A glutamate sat in the middle of this site, a negative charge with a greasy valine and leucine on one side and a row of arginines on the other. It belonged to our target, an HTH domain protein from Halomonas, of which we may be seeing just one domain.

Here is the target sequence: MSTASHTCDTDPSDPPPRRCPDLDVRDLEQRTRLMRIITRLIAISDLGSRDIARRAGLPMQKISDLLAGRLEQLTLDELRTLRRTIDPEFTAS

And here is the starting design, a 76-residue minibinder: SRAKFKKVKKRVEEYSKEVKEKLKKLKKKGRDVKKAESKFEIFESQFENFTGDDSKELDRLFYQALTIKEMAEDIQ

The predicted pose of the binder on its target:
């Protein structure tokens, strides 16, 4: 049996410590994928940038940055807000 | 931090190599790679001209590379 256990966030008293994955790269991957999802949702919805910005409470520049792929200009919190704004079924916040 | 910057840059380089090889294989199979190739050419030009330590510009390059990689994986 060669099943490897990956335990980054369990049992602080038992298993030997393991290094968590590189959080900087993982964060960038999360933001990239979320931006791709939001861009696809915008395209399906036919919503305009001005309408989306108004609903999300964000400046129109943030929508422009999203559509231009300027990852460094958007935080995860802003991306989550946009996702929630465009996908009303996700608004169980 | 300089270690973080190096890790991200290395990952961008890895994605770039993976995309290049993937698109080459898809093109040999006769798949339509025009959209992904166009984006990859823009990415390559920007990454080749990237000579500074600007982490914001590097994050943008990371976004482009991973996006193109996933586009290529979706090609039938």
């Amino acid at each position: 049996m060669s099943t490897a256990s990956h335990t980054c966030d369990t049992d602080p008293s038992d298993p030997p410590p393991r290094r968590c994955p590189d959080l900087d790269v993982r964060d960038l991957e999360q933001r990239t994928r979320l931006m791709r999802i939001i861009t696809r949702l915008i395209a399906i919805s036919d919503l305009g940038s001005r309408d989306i910005a108004r609903r999300a409470g964000l400046p129109m520049q943030k929508i422009s940055d999203l559509l231009a792929g300027r990852l460094e200009q958007l935080t995860l919190d802003e991306l989550r807000t946009l996702r929630r704004t465009i996908d009303p079924e996700f608004t169980a916040s | 931090s300089r270690a973080k910057f190096k890790k991200v840059k290395k990952r961008v380089e890895e994605y770039s190599k993976e995309v290049k090889e993937k698109l080459k294989k898809l093109k040999k199979k006769g798949r339509d790679v025009k959209k992904a190739e166009s984006k990859f050419e823009i990415f390559e030009s920007q990454f080749e001209n990237f000579t500074g330590d600007d982490s914001k510009e590097l994050d943008r390059l990371f976004y482009q590379a991973l996006t193109i990689k996933e586009m290529a994986e979706d090609i039938q």

Every structure and binding outcome I describe was computed, and none came from an assay.

The binder met the target with its first and third helices. Its Arg11 and Tyr15 reached that glutamate, the target's Glu29, while its Phe62, Tyr63 and Leu66 lay along the same target helix. A script chose the changes, making each variant from the best design so far, which I'll call the incumbent.

The first variant combined E70L and D74E on helix 3. The binder's Glu70 had formed salt bridges with target Arg33 and Arg36, while its Asp74 only grazed Arg36. Predicted affinity rose sharply, and this became the incumbent. Leu70 rested against both arginines, and Glu74 bridged to target Arg36 and Arg40. Arginine offers a hydrocarbon stem as well as a charged tip, so the pair plausibly served both parts, though neither change can take the credit alone.

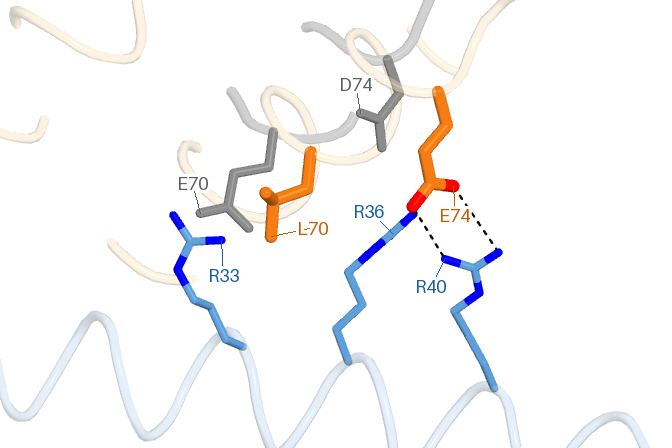
E70L and D74E beside target Arg33, Arg36 and Arg40, with old side chains gray, new ones orange and target residues blue. Only one of the repeated predictions is pictured each time, with dashes for its possible hydrogen bonds; the description keeps to bonds found in a majority of the models.

Next came M71W, at a binder methionine that just brushed target Arg36. The variant was predicted to bind worse and was dropped. Tryptophan made hardly any contact either, and although binder Lys7 picked up target Pro21, the contacts didn't explain the loss.

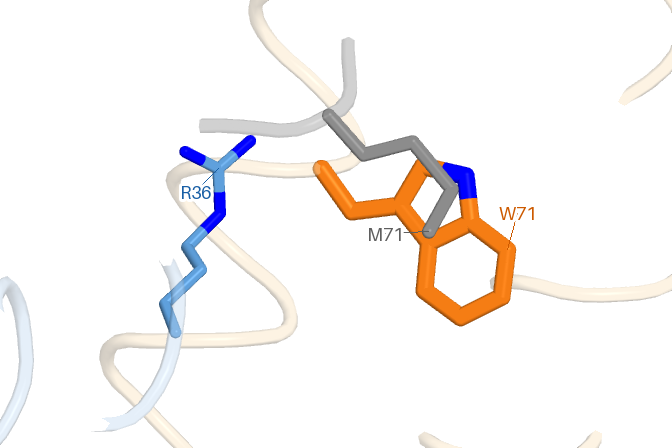
M71W near target Arg36.

R60E and E74D came together. Binder Arg60 had paired with target Glu72 while lying against the like-charged Arg70, and binder Glu74 had held target Arg36 and Arg40. Predicted affinity fell steeply, so the incumbent stayed. The variant couldn't be placed reliably. An acid facing Glu72 may have been repelled, and the shorter aspartate may have fallen short of the arginines.

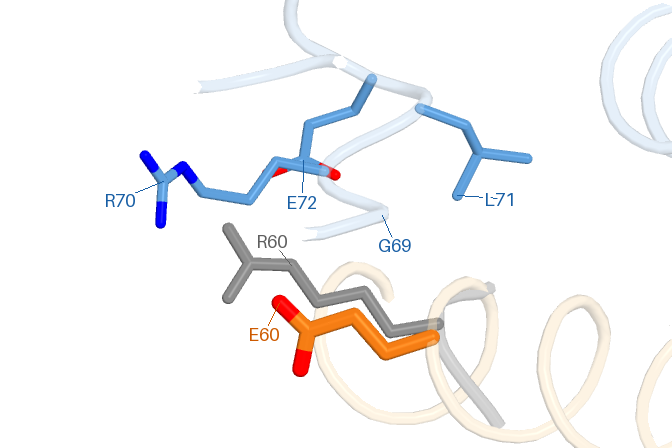
R60E laid onto the earlier design's pose, with target Gly69, Arg70, Leu71 and Glu72.

What about L70Y, at the leucine lying on target Arg33 and Arg36? This change was expected to reduce affinity greatly and wasn't kept. No trustworthy pose emerged; perhaps the larger ring was hard to accommodate in this particular design.

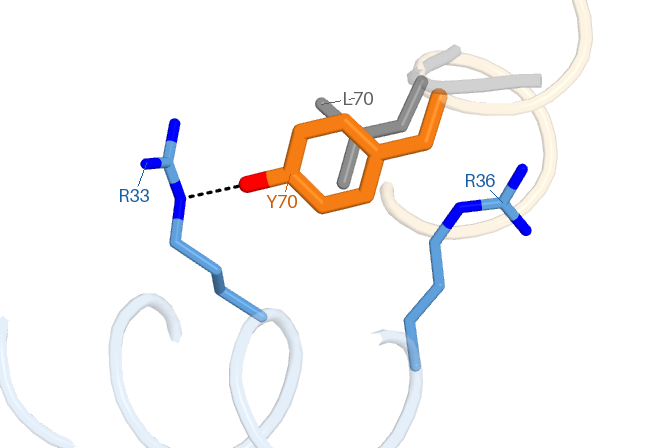
L70Y with target Arg33 and Arg36.

On helix 1, R11K replaced an arginine that touched target Val25 and paired with Glu29. Predicted affinity was essentially unchanged, and arginine stayed. Lysine kept the Val25 contact without the salt bridge, suggesting that this bridge added little.

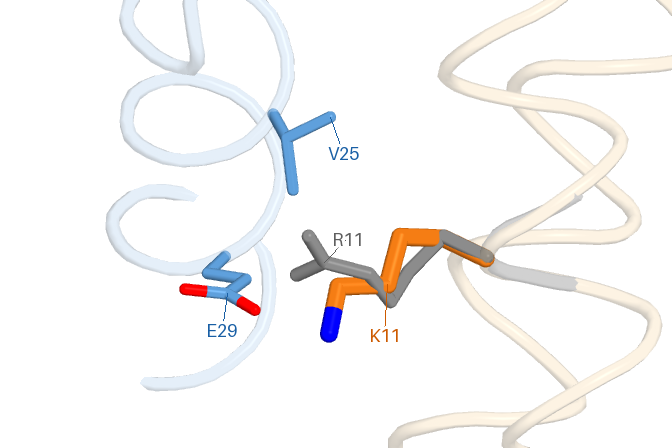
R11K with target Val25 and Glu29, the old binder laid onto the new pose.

K4R made the opposite exchange, at a lysine resting against target Asp24. This variant was predicted to bind better and took over as incumbent. Arg4 added a salt bridge to Asp24, probably because its longer, broader tip reached the acid more easily. Binder Lys7 also met target Pro21.

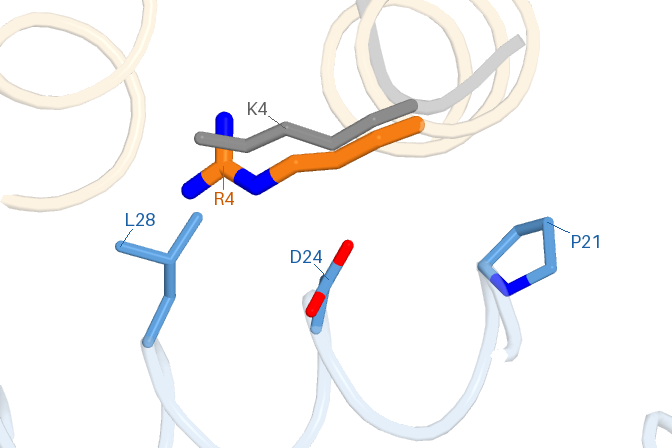
K4R among target Pro21, Asp24 and Leu28.

Then R11N was paired with L66S. Binder Arg11 had engaged target Val25 and Glu29, and binder Leu66 had covered Glu29 and Thr32. Predicted affinity was far lower, and both changes were discarded. With no dependable pose, I can only suggest that two smaller, polar side chains left too much surface uncovered.

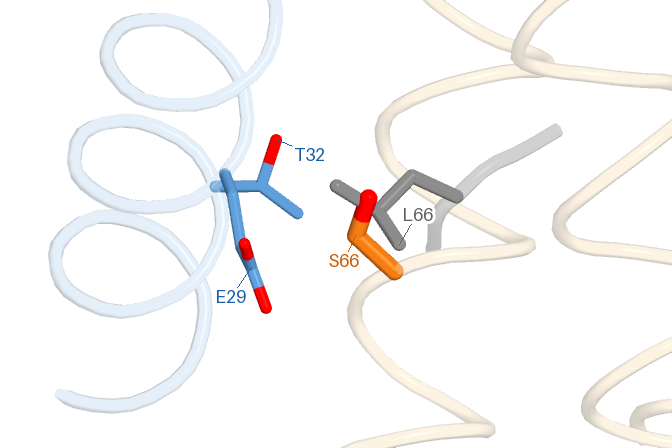
L66S with target Glu29 and Thr32.

K35E reversed a charge on the binder's helix 2, where the lysine had no lasting contact with the target. Predicted affinity held about level, and the incumbent stood. Glutamate found no partner either, so the charge was presumably too distant to matter.

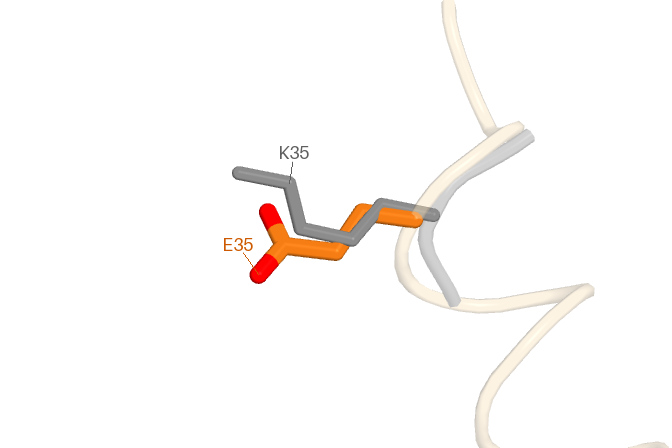
K35E, with no target residue close enough to draw.

On the same helix, F47L replaced a phenylalanine that also lacked a regular target partner. The variant was predicted to bind about as well and wasn't adopted. Leucine stayed out of the interface, and the binder apparently tolerated the smaller side chain.

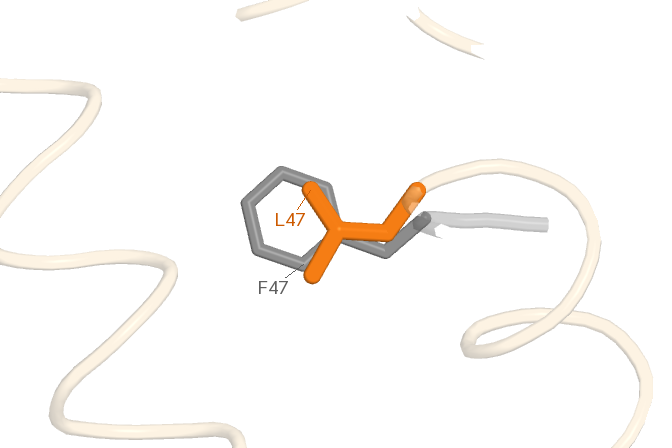
F47L, with no target residue within drawing range.

Back on helix 3, F62V came with M71W. The binder's Phe62 had spanned target Val25, Leu28 and Glu29, while its Met71 skimmed Arg36. The pair was expected to reduce affinity severely and was set aside. The pose was uncertain. Valine probably couldn't cover what the ring had, but M71W had already lowered predicted affinity by itself.

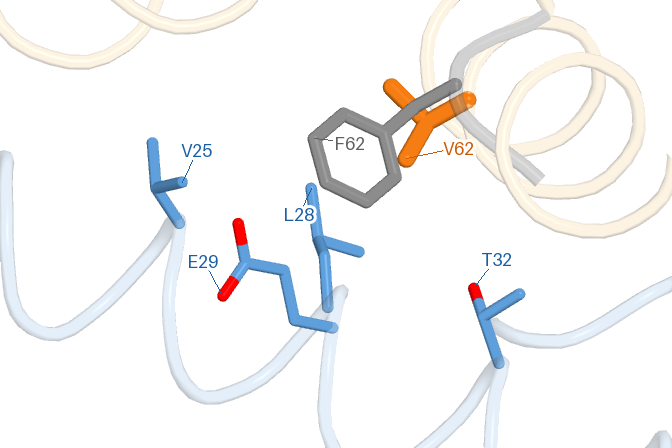
F62V laid onto the earlier design's pose, with target Val25, Leu28, Glu29 and Thr32.

F62I and M71Q replaced those same two residues, the ring on target Val25, Leu28 and Glu29 and the methionine near Arg36. Predicted affinity again fell a long way, leaving the incumbent in place and no convincing pose. A branched side chain may be a poor substitute for a flat ring here, though position 62 was never changed alone.

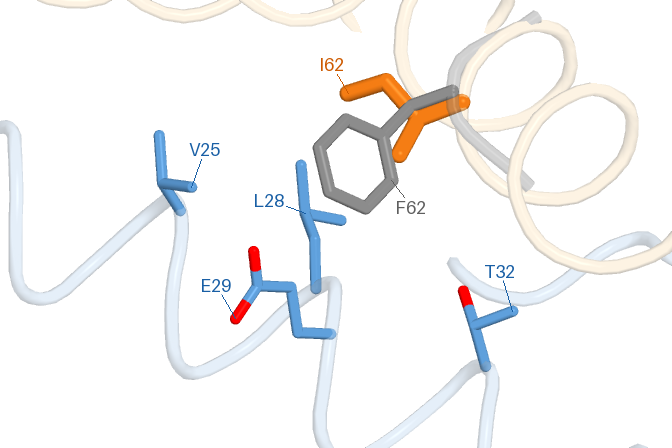
F62I laid onto the earlier design's pose, beside target Val25, Leu28, Glu29 and Thr32.

L66M and L70V altered two binder leucines, one on target Glu29 and Thr32, the other on Arg33 and Arg36. This variant was predicted to bind far worse and went no further. Its placement was unresolved. Both replacements were hydrophobic, so shape and reach likely mattered at one position or both.

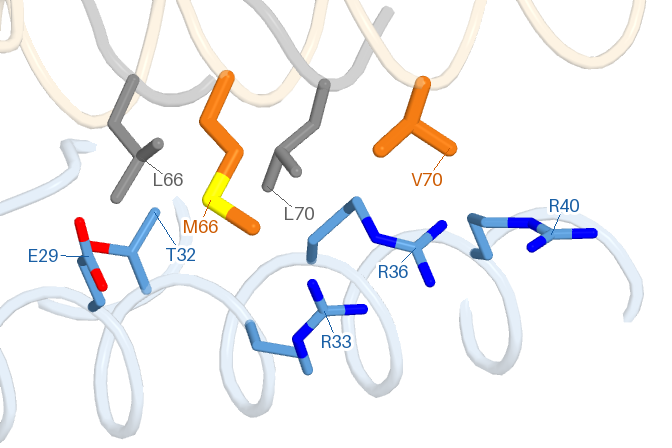
L66M and L70V with target Glu29, Thr32, Arg33, Arg36 and Arg40.

Now consider Y63F, which removed the hydroxyl from a tyrosine nestled among target Thr32, Met35, Gly69 and Leu71. Predicted affinity was much lower, so tyrosine remained. The new ring kept Leu71 but otherwise met target Leu28, Arg31 and Glu72. Binder Lys56 lost target Glu72, and binder Arg60 left target Arg70. The hydroxyl may have helped seat the ring, although no hydrogen bond was seen for it in the incumbent.

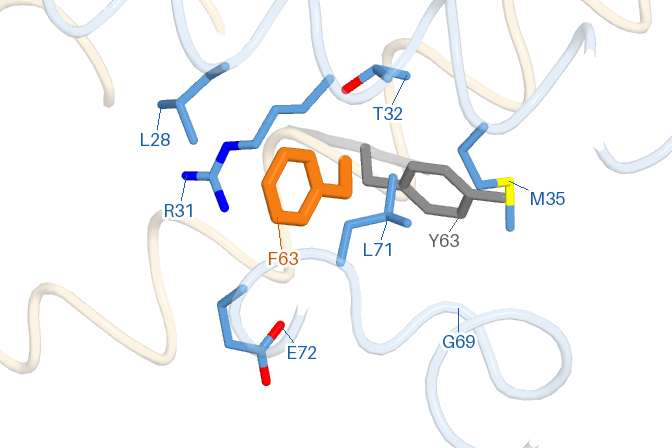
Y63F among target Leu28, Arg31, Thr32, Met35, Gly69, Leu71 and Glu72.

One helical turn away, D59Y replaced an aspartate that leaned on target Leu28. The change was expected to enhance affinity, and it was carried forward. Tyr59 touched both Leu28 and target Leu71, though binder Lys7 let go of target Pro21. An aromatic ring probably suited those greasy leucines better than a short, charged acid did.

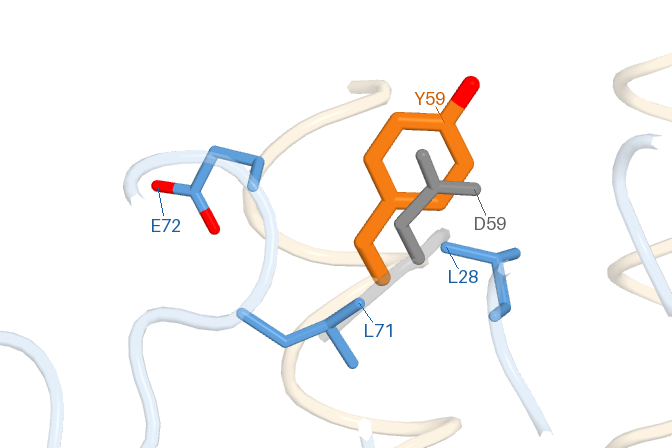
D59Y with target Leu28, Leu71 and Glu72.

Y63L returned to the binder tyrosine that contacted target Thr32, Met35, Gly69 and Leu71. Predicted affinity fell heavily, and the change was rejected. Leucine retained only Leu71, and the binder shifted. Its Arg4 stopped resting on target Asp24 and bridged to Asp22, its Lys56 lost target Glu72, and its Val8 and Ser55 found target Leu23 and Asp9, respectively. As with phenylalanine, the likely lesson was that this spot fitted the whole tyrosine.

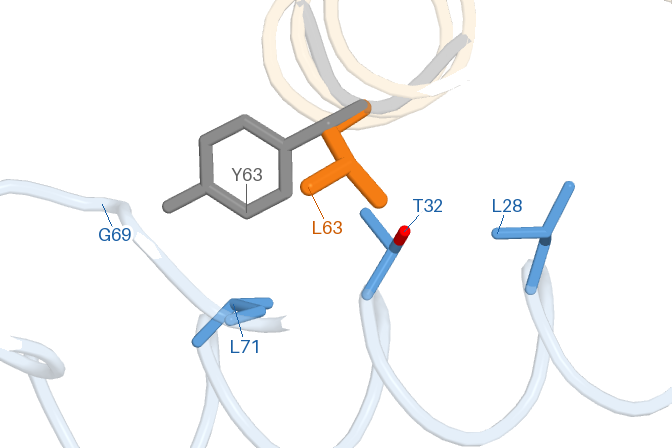
Y63L with target Leu28, Thr32, Gly69 and Leu71, the old binder laid onto the new pose.

L70Y then came up again, replacing the leucine on target Arg33 and Arg36 in a binder that now carried Arg4 and Tyr59. Predicted affinity scarcely moved, and leucine was retained. Tyrosine lay on both arginines in a shifted pose, where binder Ser1 and Arg4 made hydrogen bonds to target Asp22. The intervening changes may have let the binder absorb a substitution that had been very costly before.

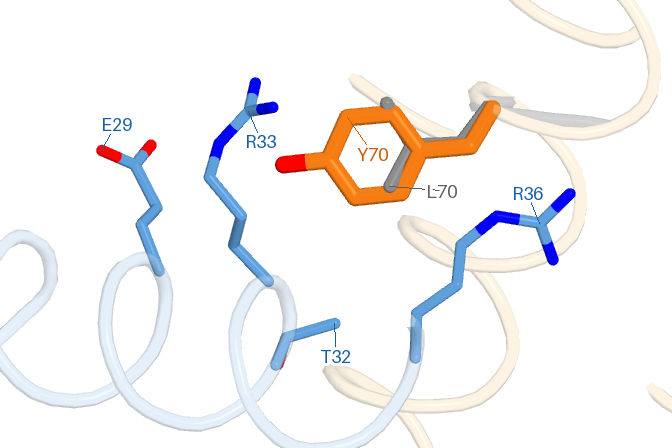
L70Y with target Glu29, Thr32, Arg33 and Arg36, the old binder laid onto the new pose.

Another variant joined L66F to E74Y. Binder Leu66 had sat on target Glu29 and Thr32, and binder Glu74 had paired with target Arg36 and Arg40. It was predicted to bind worse, and the incumbent held. Phe66 added target Arg33, while the binder's Phe62 reached target Leu71 and its Tyr63 hydrogen-bonded to Arg36. But Tyr74 had no stable partner, and binder Arg60 lost target Arg70 and Glu72. The missing salt bridges may have outweighed the added packing.

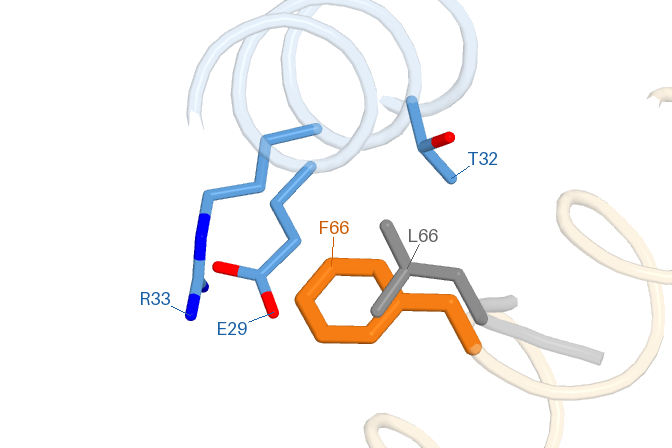
L66F with target Glu29, Thr32 and Arg33.

So the best design overall carried K4R, D59Y, E70L and D74E. Its interface was confidently modelled, and its predicted affinity was far higher than that of the starting design.

Here is its sequence: SRARFKKVKKRVEEYSKEVKEKLKKLKKKGRDVKKAESKFEIFESQFENFTGDDSKELYRLFYQALTIKLMAEEIQ

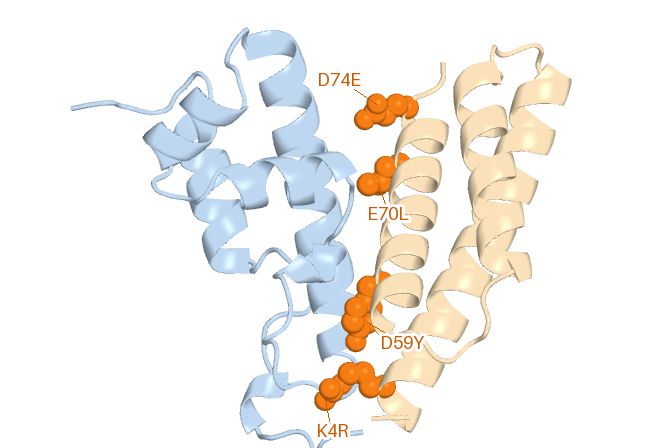
The whole final complex, target pale blue and binder pale orange, with side chains that differ from the start as orange spheres.

What, then, did this target want? The predictions favored an aromatic center on the binder's helix 3: Tyr59 across target Leu28 and Leu71, Phe62 over target Val25, Leu28 and Glu29, and Tyr63, hydroxyl included, against target Thr32, Met35, Gly69 and Leu71. Farther along, they favored leucine at binder position 66 over target Glu29 and Thr32, and at 70 against target Arg33 and Arg36. Around this they favored complementary charges with long reach: binder Arg4 for target Asp24, binder Arg60 for target Glu72, and binder Glu74 for target Arg36 and Arg40. Remember that the evidence for binder positions 60, 62, 66 and 74 came only from paired changes.

The predictions argued against phenylalanine or leucine at binder position 63, tryptophan at 71, and combinations that shrank the hydrophobic side chains or gave up the salt bridges at 60 and 74. Tyrosine at 70 was neutral at best, while lysine at 11 and the changes on helix 2 made little predicted difference.